# Interface substitutions in a nanobody against a Naegleria rhodanese domain-containing protein

## The starting design

The starting design was a nanobody (VHH) modelled against a rhodanese domain-containing protein from Naegleria, possibly a single domain of it. All structures and binding outcomes here were predicted, and none was measured. Residues are numbered sequentially along each chain, not by an antibody scheme.

Target: MAKLITKQELSSLLQTNPSHVVLLDVREPSEYTSSDLPAIHSSAHNIPINTLKEAFHLNDTEFKNKYGFEKPKPTDSIVCYCKLGGRAQKATDTLAELGYENVRCFKGSASEWWSN

Starting design: DVQLQESGGGLVQAGGSLRLSCAASGSISRLQVMGWWRQAPGKEREFVARIYNDGVTTLADSVKGRFTISIDSAENTLALQMNRLKPEDTAVYYCFAMQFRKYWGQGTQVTVSS

A model of the two together, with the target as the first chain:
């Protein structure tokens, strides 16, 4: 069962301890670079949902070379988001199946984050 | 609302440099993200660079190592330093900002001759 994180909780965490969470934007690269809904925080890393499982089968060196950041450890806190929440839920379930213990889904995702 | 006005575009030889500026009418410190997008004739608008209010930047792969994005808080401006320009960089460059809504400038033309 995937755990959820609210906009309020995520906002608080990113304001105080952004390095304590690995923020994954699982949208397509064109969405990640979109002016319409920018990445919700400067710390967000883009790994599209379609390649996420393959990405996490890479060893630490391969992962860092390909994605530019350290591969999360199974105990690291991870938050997944996308545009509307569906892909983020799939991402959270995928990582949980791979043994990641602290994965949460930001269900409202970029659409909620940038809404007034 | 924030109004954005670009300047610094023009004609430059390949290999040359240009610095674009974007003046903001309101305080840029209240914006969460600012950036530059560009549109070549007949193409969709494409991402060039962005900077968040904490100073962290992201650049498109096609411009990494050649372009630098920065904010001058004292002048209330966003800048894009473009070095080693290529004909492929020819486009109208748009300043962009976001907090609760999107803000766009009118665009400035950059033309890189071979």
């Amino acid at each position: 069962m995937a755990k959820l994180i609210t906009k309020q909780e995520l906002s608080s965490l990113l304001q105080t301890n952004p390095s304590h969470v690995v923020l994954l934007d699982v949208r397509e690269p064109s969405e990640y670079t979109s002016s319409d809904l920018p990445a919700i925080h400067s710390s967000a890393h883009n790994i599209p949902i379609n390649t996420l499982k393959e990405a996490f089968h890479l060893n630490d060196t391969e992962f860092k070379n390909k994605y530019g950041f350290e591969k999360p450890k199974p105990t690291d806190s991870i938050v997944c988001y996308c545009k509307l929440g569906g892909r983020a839920q799939k991402a959270t379930d995928t990582l949980a199946e791979l043994g990641y213990e602290n994965v949460r889904c930001f269900k409202g995702s970029a659409s909620e984050w940038w809404s007034n | 609302d924030v109004q954005l006005q670009e300047s610094g575009g023009g004609l430059v030889q390949a290999g040359g440099s240009l610095r674009l500026s974007c003046a903001a009418s309101g305080s840029i410190s209240r914006l969460q993200v600012m950036g530059w997008w560009r549109q070549a004739p007949g193409k969709e608008r494409e991402f060039v660079a962005r900077i968040y209010n904490d100073g962290v930047t992201t650049l498109a792969d096609s411009v990494k190592g050649r372009f630098t994005i920065s904010i001058d808080s004292a002048e209330n401006t966003l800048a894009l330093q473009m070095n080693r320009l290529k004909p492929e960089d020819t486009a109208v460059y748009y300043c962009f900002a976001m907090q609760f809504r999107k803000y766009w400038g009118q665009g400035t033309q950059v033309t890189v001759s071979s």

The nanobody covered the target's helical Tyr32 and Thr33, the loop running on to Ser42, and a patch around helical Trp114. In CDR1, Gln32 lay against target Trp114 and Val33 against Pro38. In CDR2, Arg50, Tyr52 and Asp54 hydrogen-bonded to the target's Tyr32 backbone, Ala39 backbone and Ser42, respectively. CDR3 reached target Ser35, Asp36, Pro38, Trp114 and Asn116, while framework Trp37, Phe47 and Trp104 met the stretch from Thr33 to Ser35.

Each round was compared with the working design, the best up to that point. Substitutions always refer to the nanobody.

## Round 1: Thr58Asn

Thr58Asn in CDR2 left predicted binding about unchanged and was not kept. Neither small polar side chain made a steady contact with the target.

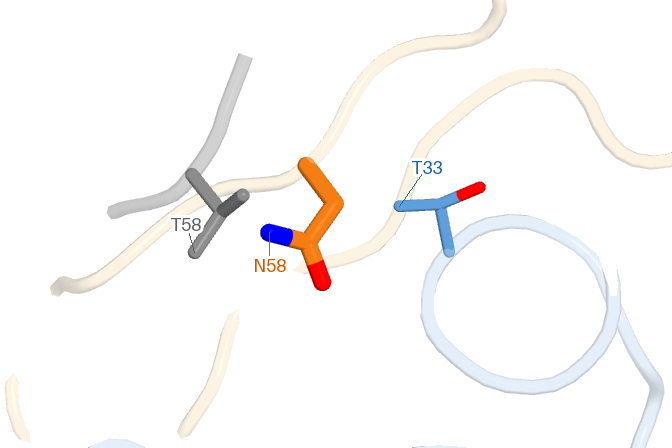
Thr58Asn near target Thr33, with the old side chain in gray, the new one in orange and target residues in blue. These views use one predicted model apiece and draw its polar contacts as dashes; the text follows the consensus of the predictions, so the two can differ.

## Round 2: Gln32Lys, Arg50Lys, Tyr52Asp, Phe100Gly

With Gln32Lys, Arg50Lys, Tyr52Asp and Phe100Gly, predicted binding was weaker, and the variant could not be placed reliably. It removed the aromatic rings lying against target His41, Ser42 and Asn116 and altered the partners of target Tyr32 and Trp114. No single substitution could be blamed.

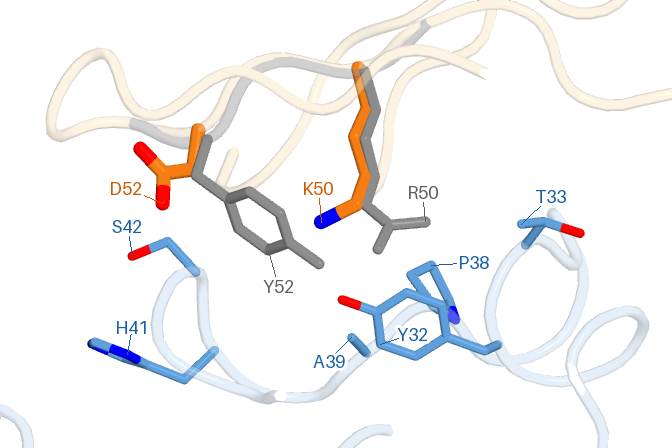
Tyr52Asp and Arg50Lys laid onto the earlier pose, with target Tyr32, Pro38, Ala39, His41 and Ser42.

## Round 3: Val33Ile, Tyr52Phe, Thr58Asn, Phe100Leu

Val33Ile, Tyr52Phe, Thr58Asn and Phe100Leu together scored above the starting design and became the working design. The larger Ile33 kept target Pro38 and also reached Trp114. Phe52 lost the hydrogen bond to target Ala39 but stayed against His41 and Ser42. Asn58 and Leu100 only grazed target Tyr32 and Asn116, respectively. Extra nonpolar contact may have helped, but the gain belonged to the set.

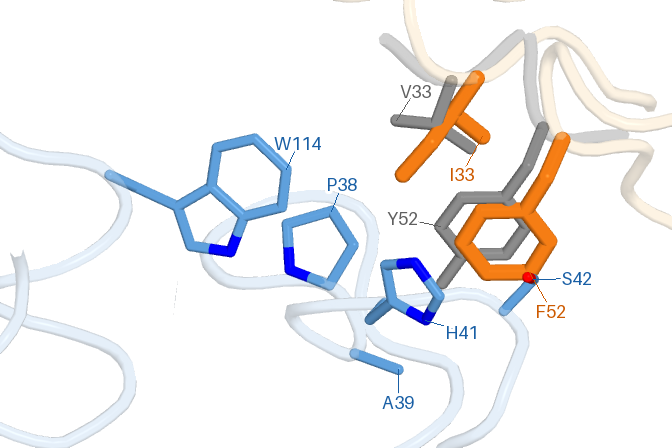
Tyr52Phe and Val33Ile with target Pro38, Ala39, His41, Ser42 and Trp114.

## Round 4: Gln32Trp

Gln32Trp in CDR1 sent computed binding sharply down. Glutamine had rested against target Trp114, whereas the variant had no dependable binding mode. The rigid indole was perhaps too bulky for that space.

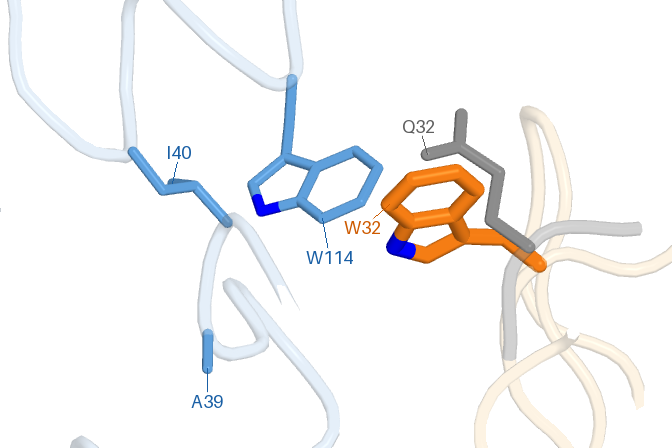
Gln32Trp with target Ala39, Ile40 and Trp114.

## Round 5: Phe96His

Phe96His in CDR3 scored far below the working design. Phenylalanine had covered target Ser35, and with histidine the placement became uncertain. A smaller, more polar ring may fill this site poorly, even opposite a serine.

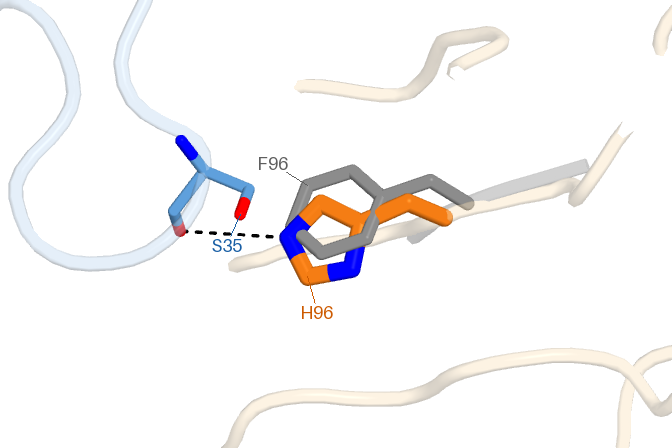
Phe96His beside target Ser35.

## Round 6: Arg50Trp, Val56Ser, Phe96Ala, Gln99Ile

The combination of Arg50Trp, Val56Ser, Phe96Ala and Gln99Ile was expected to hurt greatly, and no convincing complex emerged. It replaced the hydrogen-bond donor to target Tyr32 and trimmed the side chains against Ser42 and Ser35. Any of these could have contributed, as could the change at Gln99, on the edge of target Trp114.

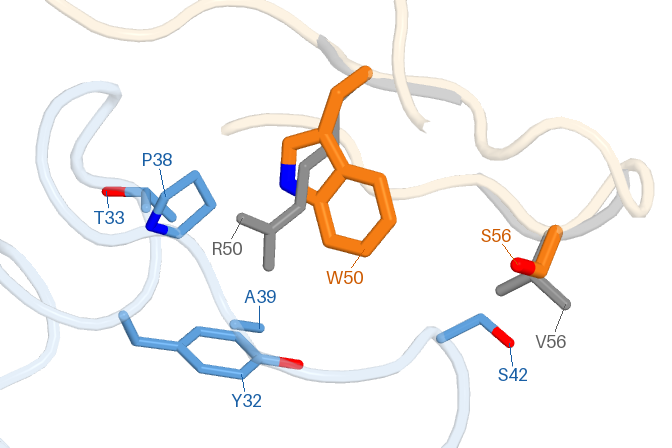
Arg50Trp and Val56Ser laid onto the earlier pose, with target Tyr32, Thr33 and Ser42.

## Round 7: Leu31Phe

Leu31Phe in CDR1 made predicted binding stronger and was carried forward. Neither residue touched the target consistently, but the nanobody's Lys102 gained a contact with target Ser35. The effect was presumably indirect, perhaps through the shape of the binding loops.

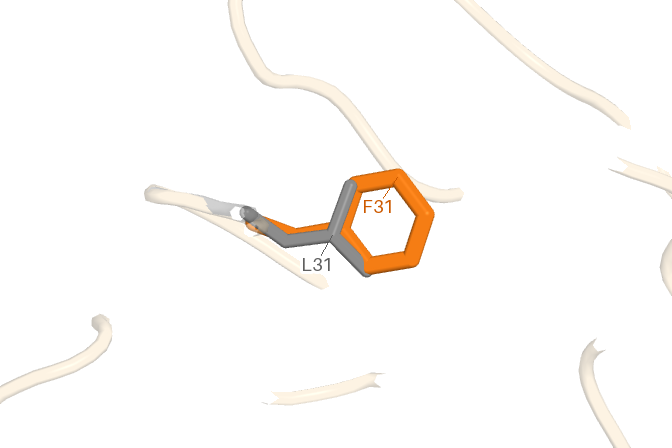
Leu31Phe, with no target residue close enough to be drawn.

## Round 8: Val56Phe, Phe96Ile, Leu100Ile, Lys102Leu

Computed binding fell steeply with Val56Phe, Phe96Ile, Leu100Ile and Lys102Leu, and the pose became unreliable. Lys102 had formed a salt bridge and a backbone hydrogen bond with target Asp36, which a leucine side chain cannot do. The ring over target Ser35 was also removed and bulk added beside Ser42, so the cause was not isolated.

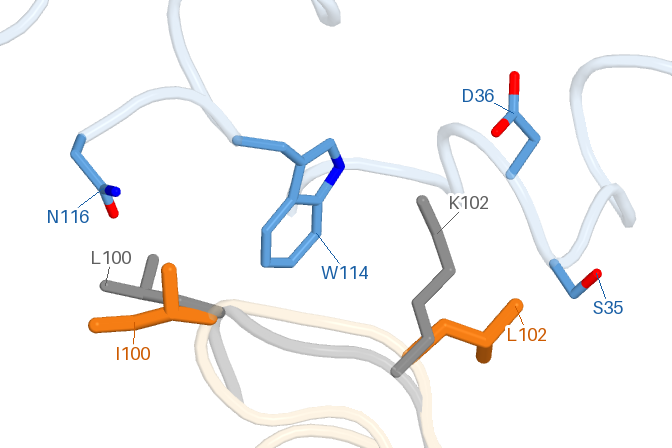
Lys102Leu and Leu100Ile laid onto the earlier pose, with target Ser35, Asp36, Trp114 and Asn116.

## Round 9: Phe52Gln

Predicted binding was much weaker with Phe52Gln in CDR2, which left the nanobody's position in doubt. A flexible amide probably could not replace the flat, nonpolar face that had met target His41 and Ser42.

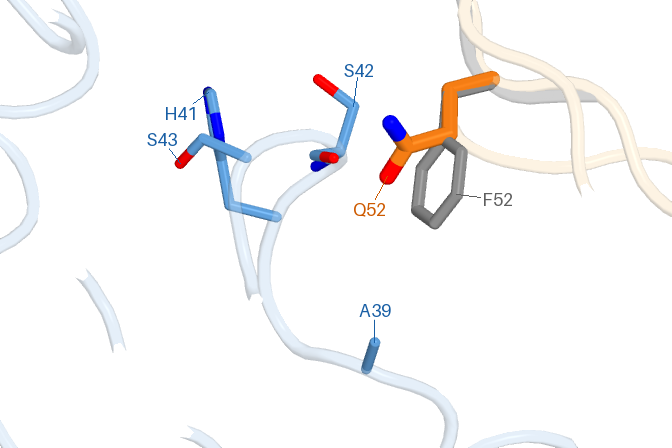
Phe52Gln laid onto the earlier pose, with target Ala39, His41, Ser42 and Ser43.

## Round 10: Arg50Phe, Val56Thr, Phe96Leu, Lys102Arg

A variant carrying Arg50Phe, Val56Thr, Phe96Leu and Lys102Arg scored far below the working design and lacked a trustworthy pose. It kept a positive charge for target Asp36, but gave up the donor to Tyr32 and the ring over Ser35, and added polarity beside Ser42. These effects could not be separated.

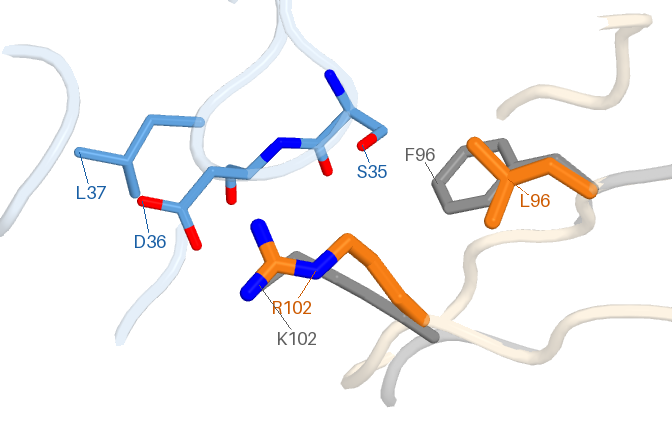
Lys102Arg and Phe96Leu laid onto the earlier pose, with target Ser35, Asp36 and Leu37.

## Round 11: Phe52Tyr

Phe52Tyr, a return to the starting residue, drove computed binding far down. No reliable pose replaced the one with Phe52 against target His41 and Ser42. The contacts did not explain this, since tyrosine had sat there originally and bonded to target Ala39. Tolerance of its hydroxyl may have depended on the other substitutions made since.

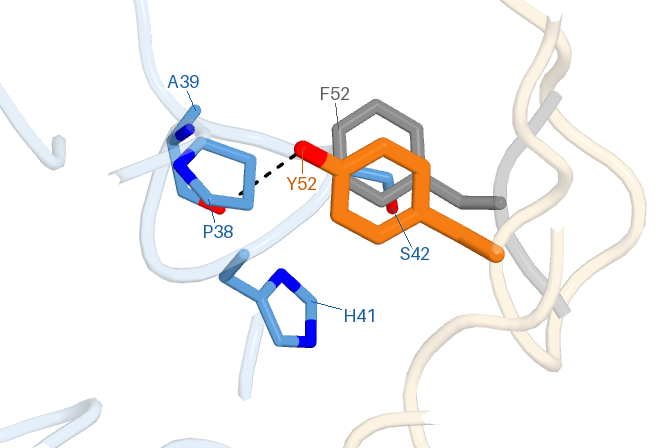
Phe52Tyr with target Pro38, Ala39, His41 and Ser42.

## Round 12: Lys102Phe

Lys102Phe in CDR3 was expected to hurt severely, and the complex was poorly defined. A phenyl ring offers neither charge nor a hydrogen-bond donor, so losing lysine's pairing with target Asp36 was a likely cause.

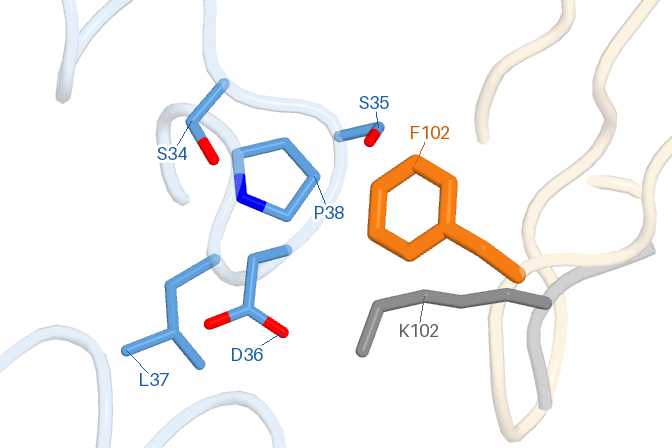
Lys102Phe laid onto the earlier pose, with the target loop from Ser34 to Pro38.

## Round 13: Ile33Trp, Phe52Leu, Asn58Tyr, Met98Leu

Ile33Trp, Phe52Leu, Asn58Tyr and Met98Leu gave far weaker predicted binding, with no settled placement. Both Ile33 and Met98 had fitted against target Pro38 and Trp114, and Phe52 against His41 and Ser42. All three replacements were hydrophobic, suggesting that shape mattered, although a role for Tyr58 could not be excluded.

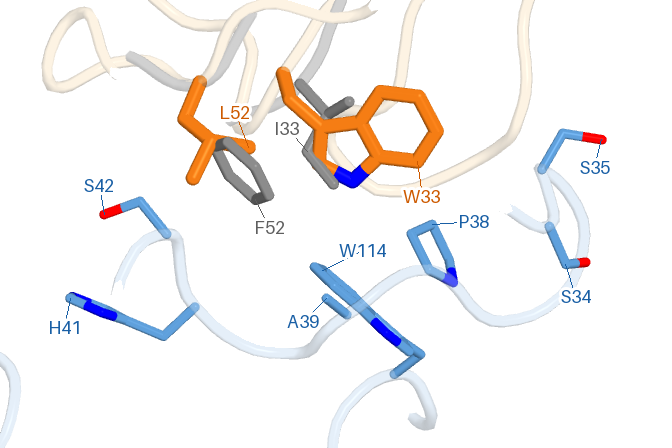
Ile33Trp and Phe52Leu laid onto the earlier pose, with target Pro38, His41, Ser42 and Trp114.

## Round 14: Asp54Tyr

Computed binding dropped a long way with Asp54Tyr in CDR2, and the pose was uncertain. Aspartate had accepted a hydrogen bond from target Ser42, a geometry that the much longer tyrosine probably could not reproduce.

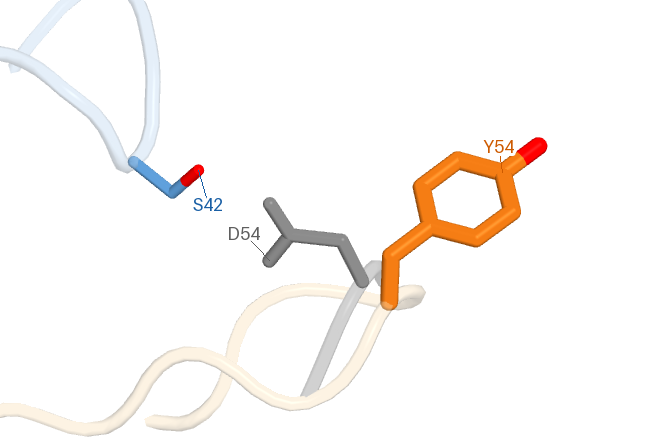
Asp54Tyr laid onto the earlier pose, beside target Ser42.

## Round 15: Arg50His

Arg50His in CDR2 scored far below the working design and could not be positioned with confidence. Arginine had reached the backbone of target Tyr32. Histidine is shorter and mostly neutral, so it plausibly could not supply that hydrogen bond.

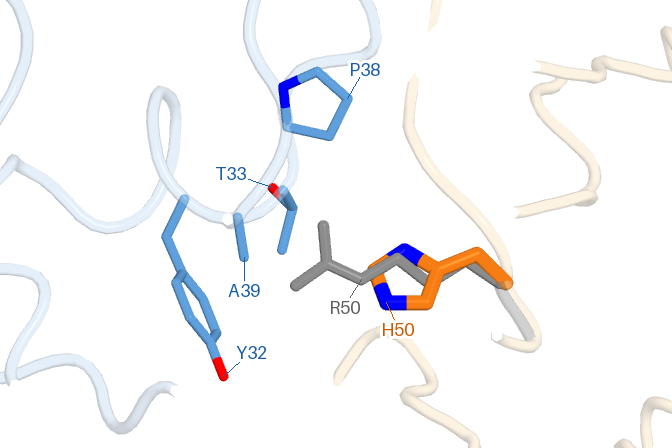
Arg50His laid onto the earlier pose, with target Tyr32, Thr33, Pro38 and Ala39.

## Round 16: Lys102Leu

Lys102Leu, this time alone, made predicted binding much weaker and the binding mode doubtful. As with phenylalanine, a nonpolar side chain appeared unable to stand in for the amine that engaged target Asp36.

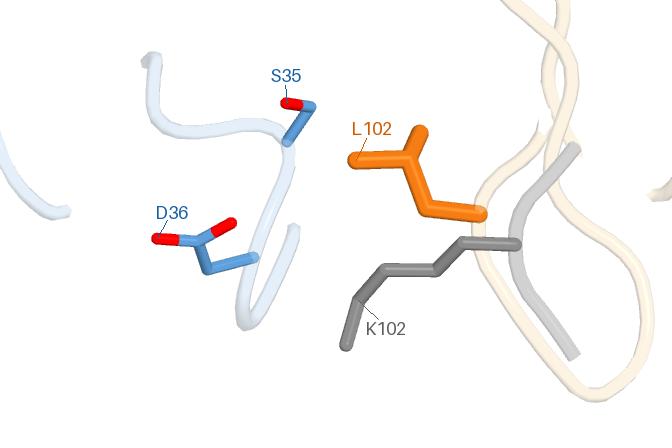
Lys102Leu with target Ser35 and Asp36.

## Round 17: Gln32Ser

With Gln32Ser, computed binding went down. The nanobody remained in place, but serine did not maintain glutamine's contact with target Trp114, presumably being too short. Taken with the tryptophan result, this suggested a preference for intermediate size.

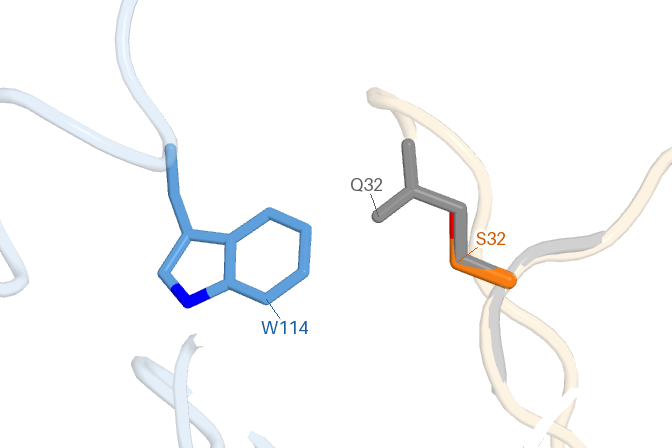
Gln32Ser near target Trp114.

## Round 18: Asn58Thr, Gln99Arg, Leu100Phe, Lys102Arg

Asn58Thr, Gln99Arg, Leu100Phe and Lys102Arg together scored below the working design. Arg102 preserved the salt bridge and backbone hydrogen bond with target Asp36 but lost the contact with Ser35. Thr58 no longer brushed target Tyr32, while Arg99 and Phe100 stayed marginal at Trp114 and Asn116. Arginine could thus make the charge pair, but the source of the decline was unresolved.

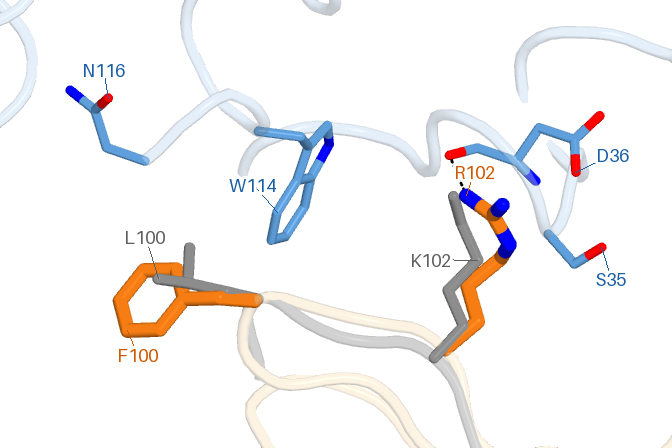
Lys102Arg and Leu100Phe with target Ser35, Asp36, Trp114 and Asn116.

## Round 19: Gln99Asp

Gln99Asp in CDR3 made predicted binding much stronger and was kept. Like glutamine, aspartate only skimmed target Trp114, but the neighboring Leu100 now lay against that indole. The shorter, charged residue may have reshaped CDR3 to bring the two nonpolar groups together.

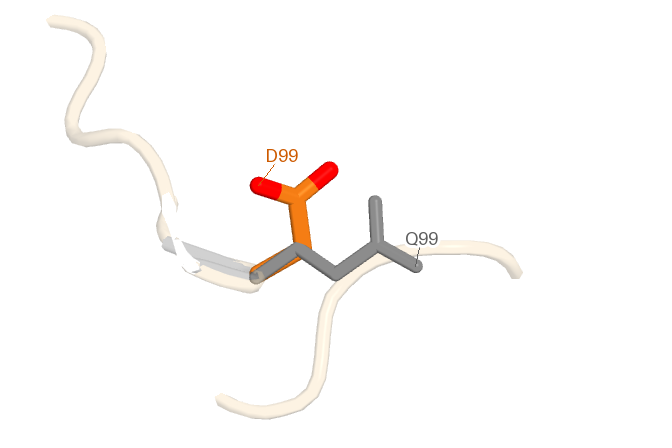
Gln99Asp, with no target residue near enough to be drawn.

## The final design

The best design carried Leu31Phe, Val33Ile, Tyr52Phe, Thr58Asn, Gln99Asp and Phe100Leu. It scored far above the starting design in predicted binding, and its interface was modelled with confidence.

Final design: DVQLQESGGGLVQAGGSLRLSCAASGSISRFQIMGWWRQAPGKEREFVARIFNDGVTNLADSVKGRFTISIDSAENTLALQMNRLKPEDTAVYYCFAMDLRKYWGQGTQVTVSS

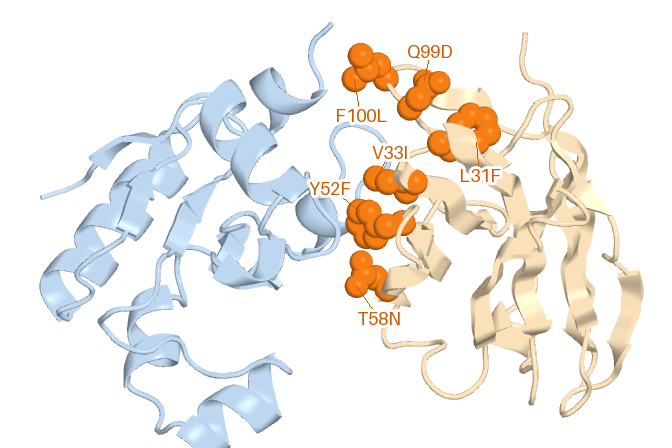
The final complex, with the target in pale blue, the nanobody in pale orange and side chains that differ from the start as orange spheres.

## What the predictions favor against this target

The predictions favor close-fitting nonpolar cover of target Pro38 and Trp114, supplied by Ile33 and Met98, with Leu100 and the medium-sized Gln32 also on Trp114. They favor Phe52 against target His41 and Ser42, with Val56 alongside, and Phe96 over target Ser35. Framework Trp37 and Trp104 also met Ser35, and Phe47 met Thr33, though these were never varied.

The polar positions appear to need specific partners: a long donor, Arg50, for the target's Tyr32 backbone, a short acceptor, Asp54, for Ser42, and Lys102 for Asp36. In the final model, Lys102 retained its backbone hydrogen bond but not the salt bridge, so its value may extend beyond charge. Phe31 and Asp99 were favored despite little or no direct contact.

The substitutions to avoid, on these predictions, are nonpolar residues at 102, histidine at 50 or 96, tyrosine at 54, tryptophan or serine at 32, and glutamine or, in the later background, tyrosine at 52.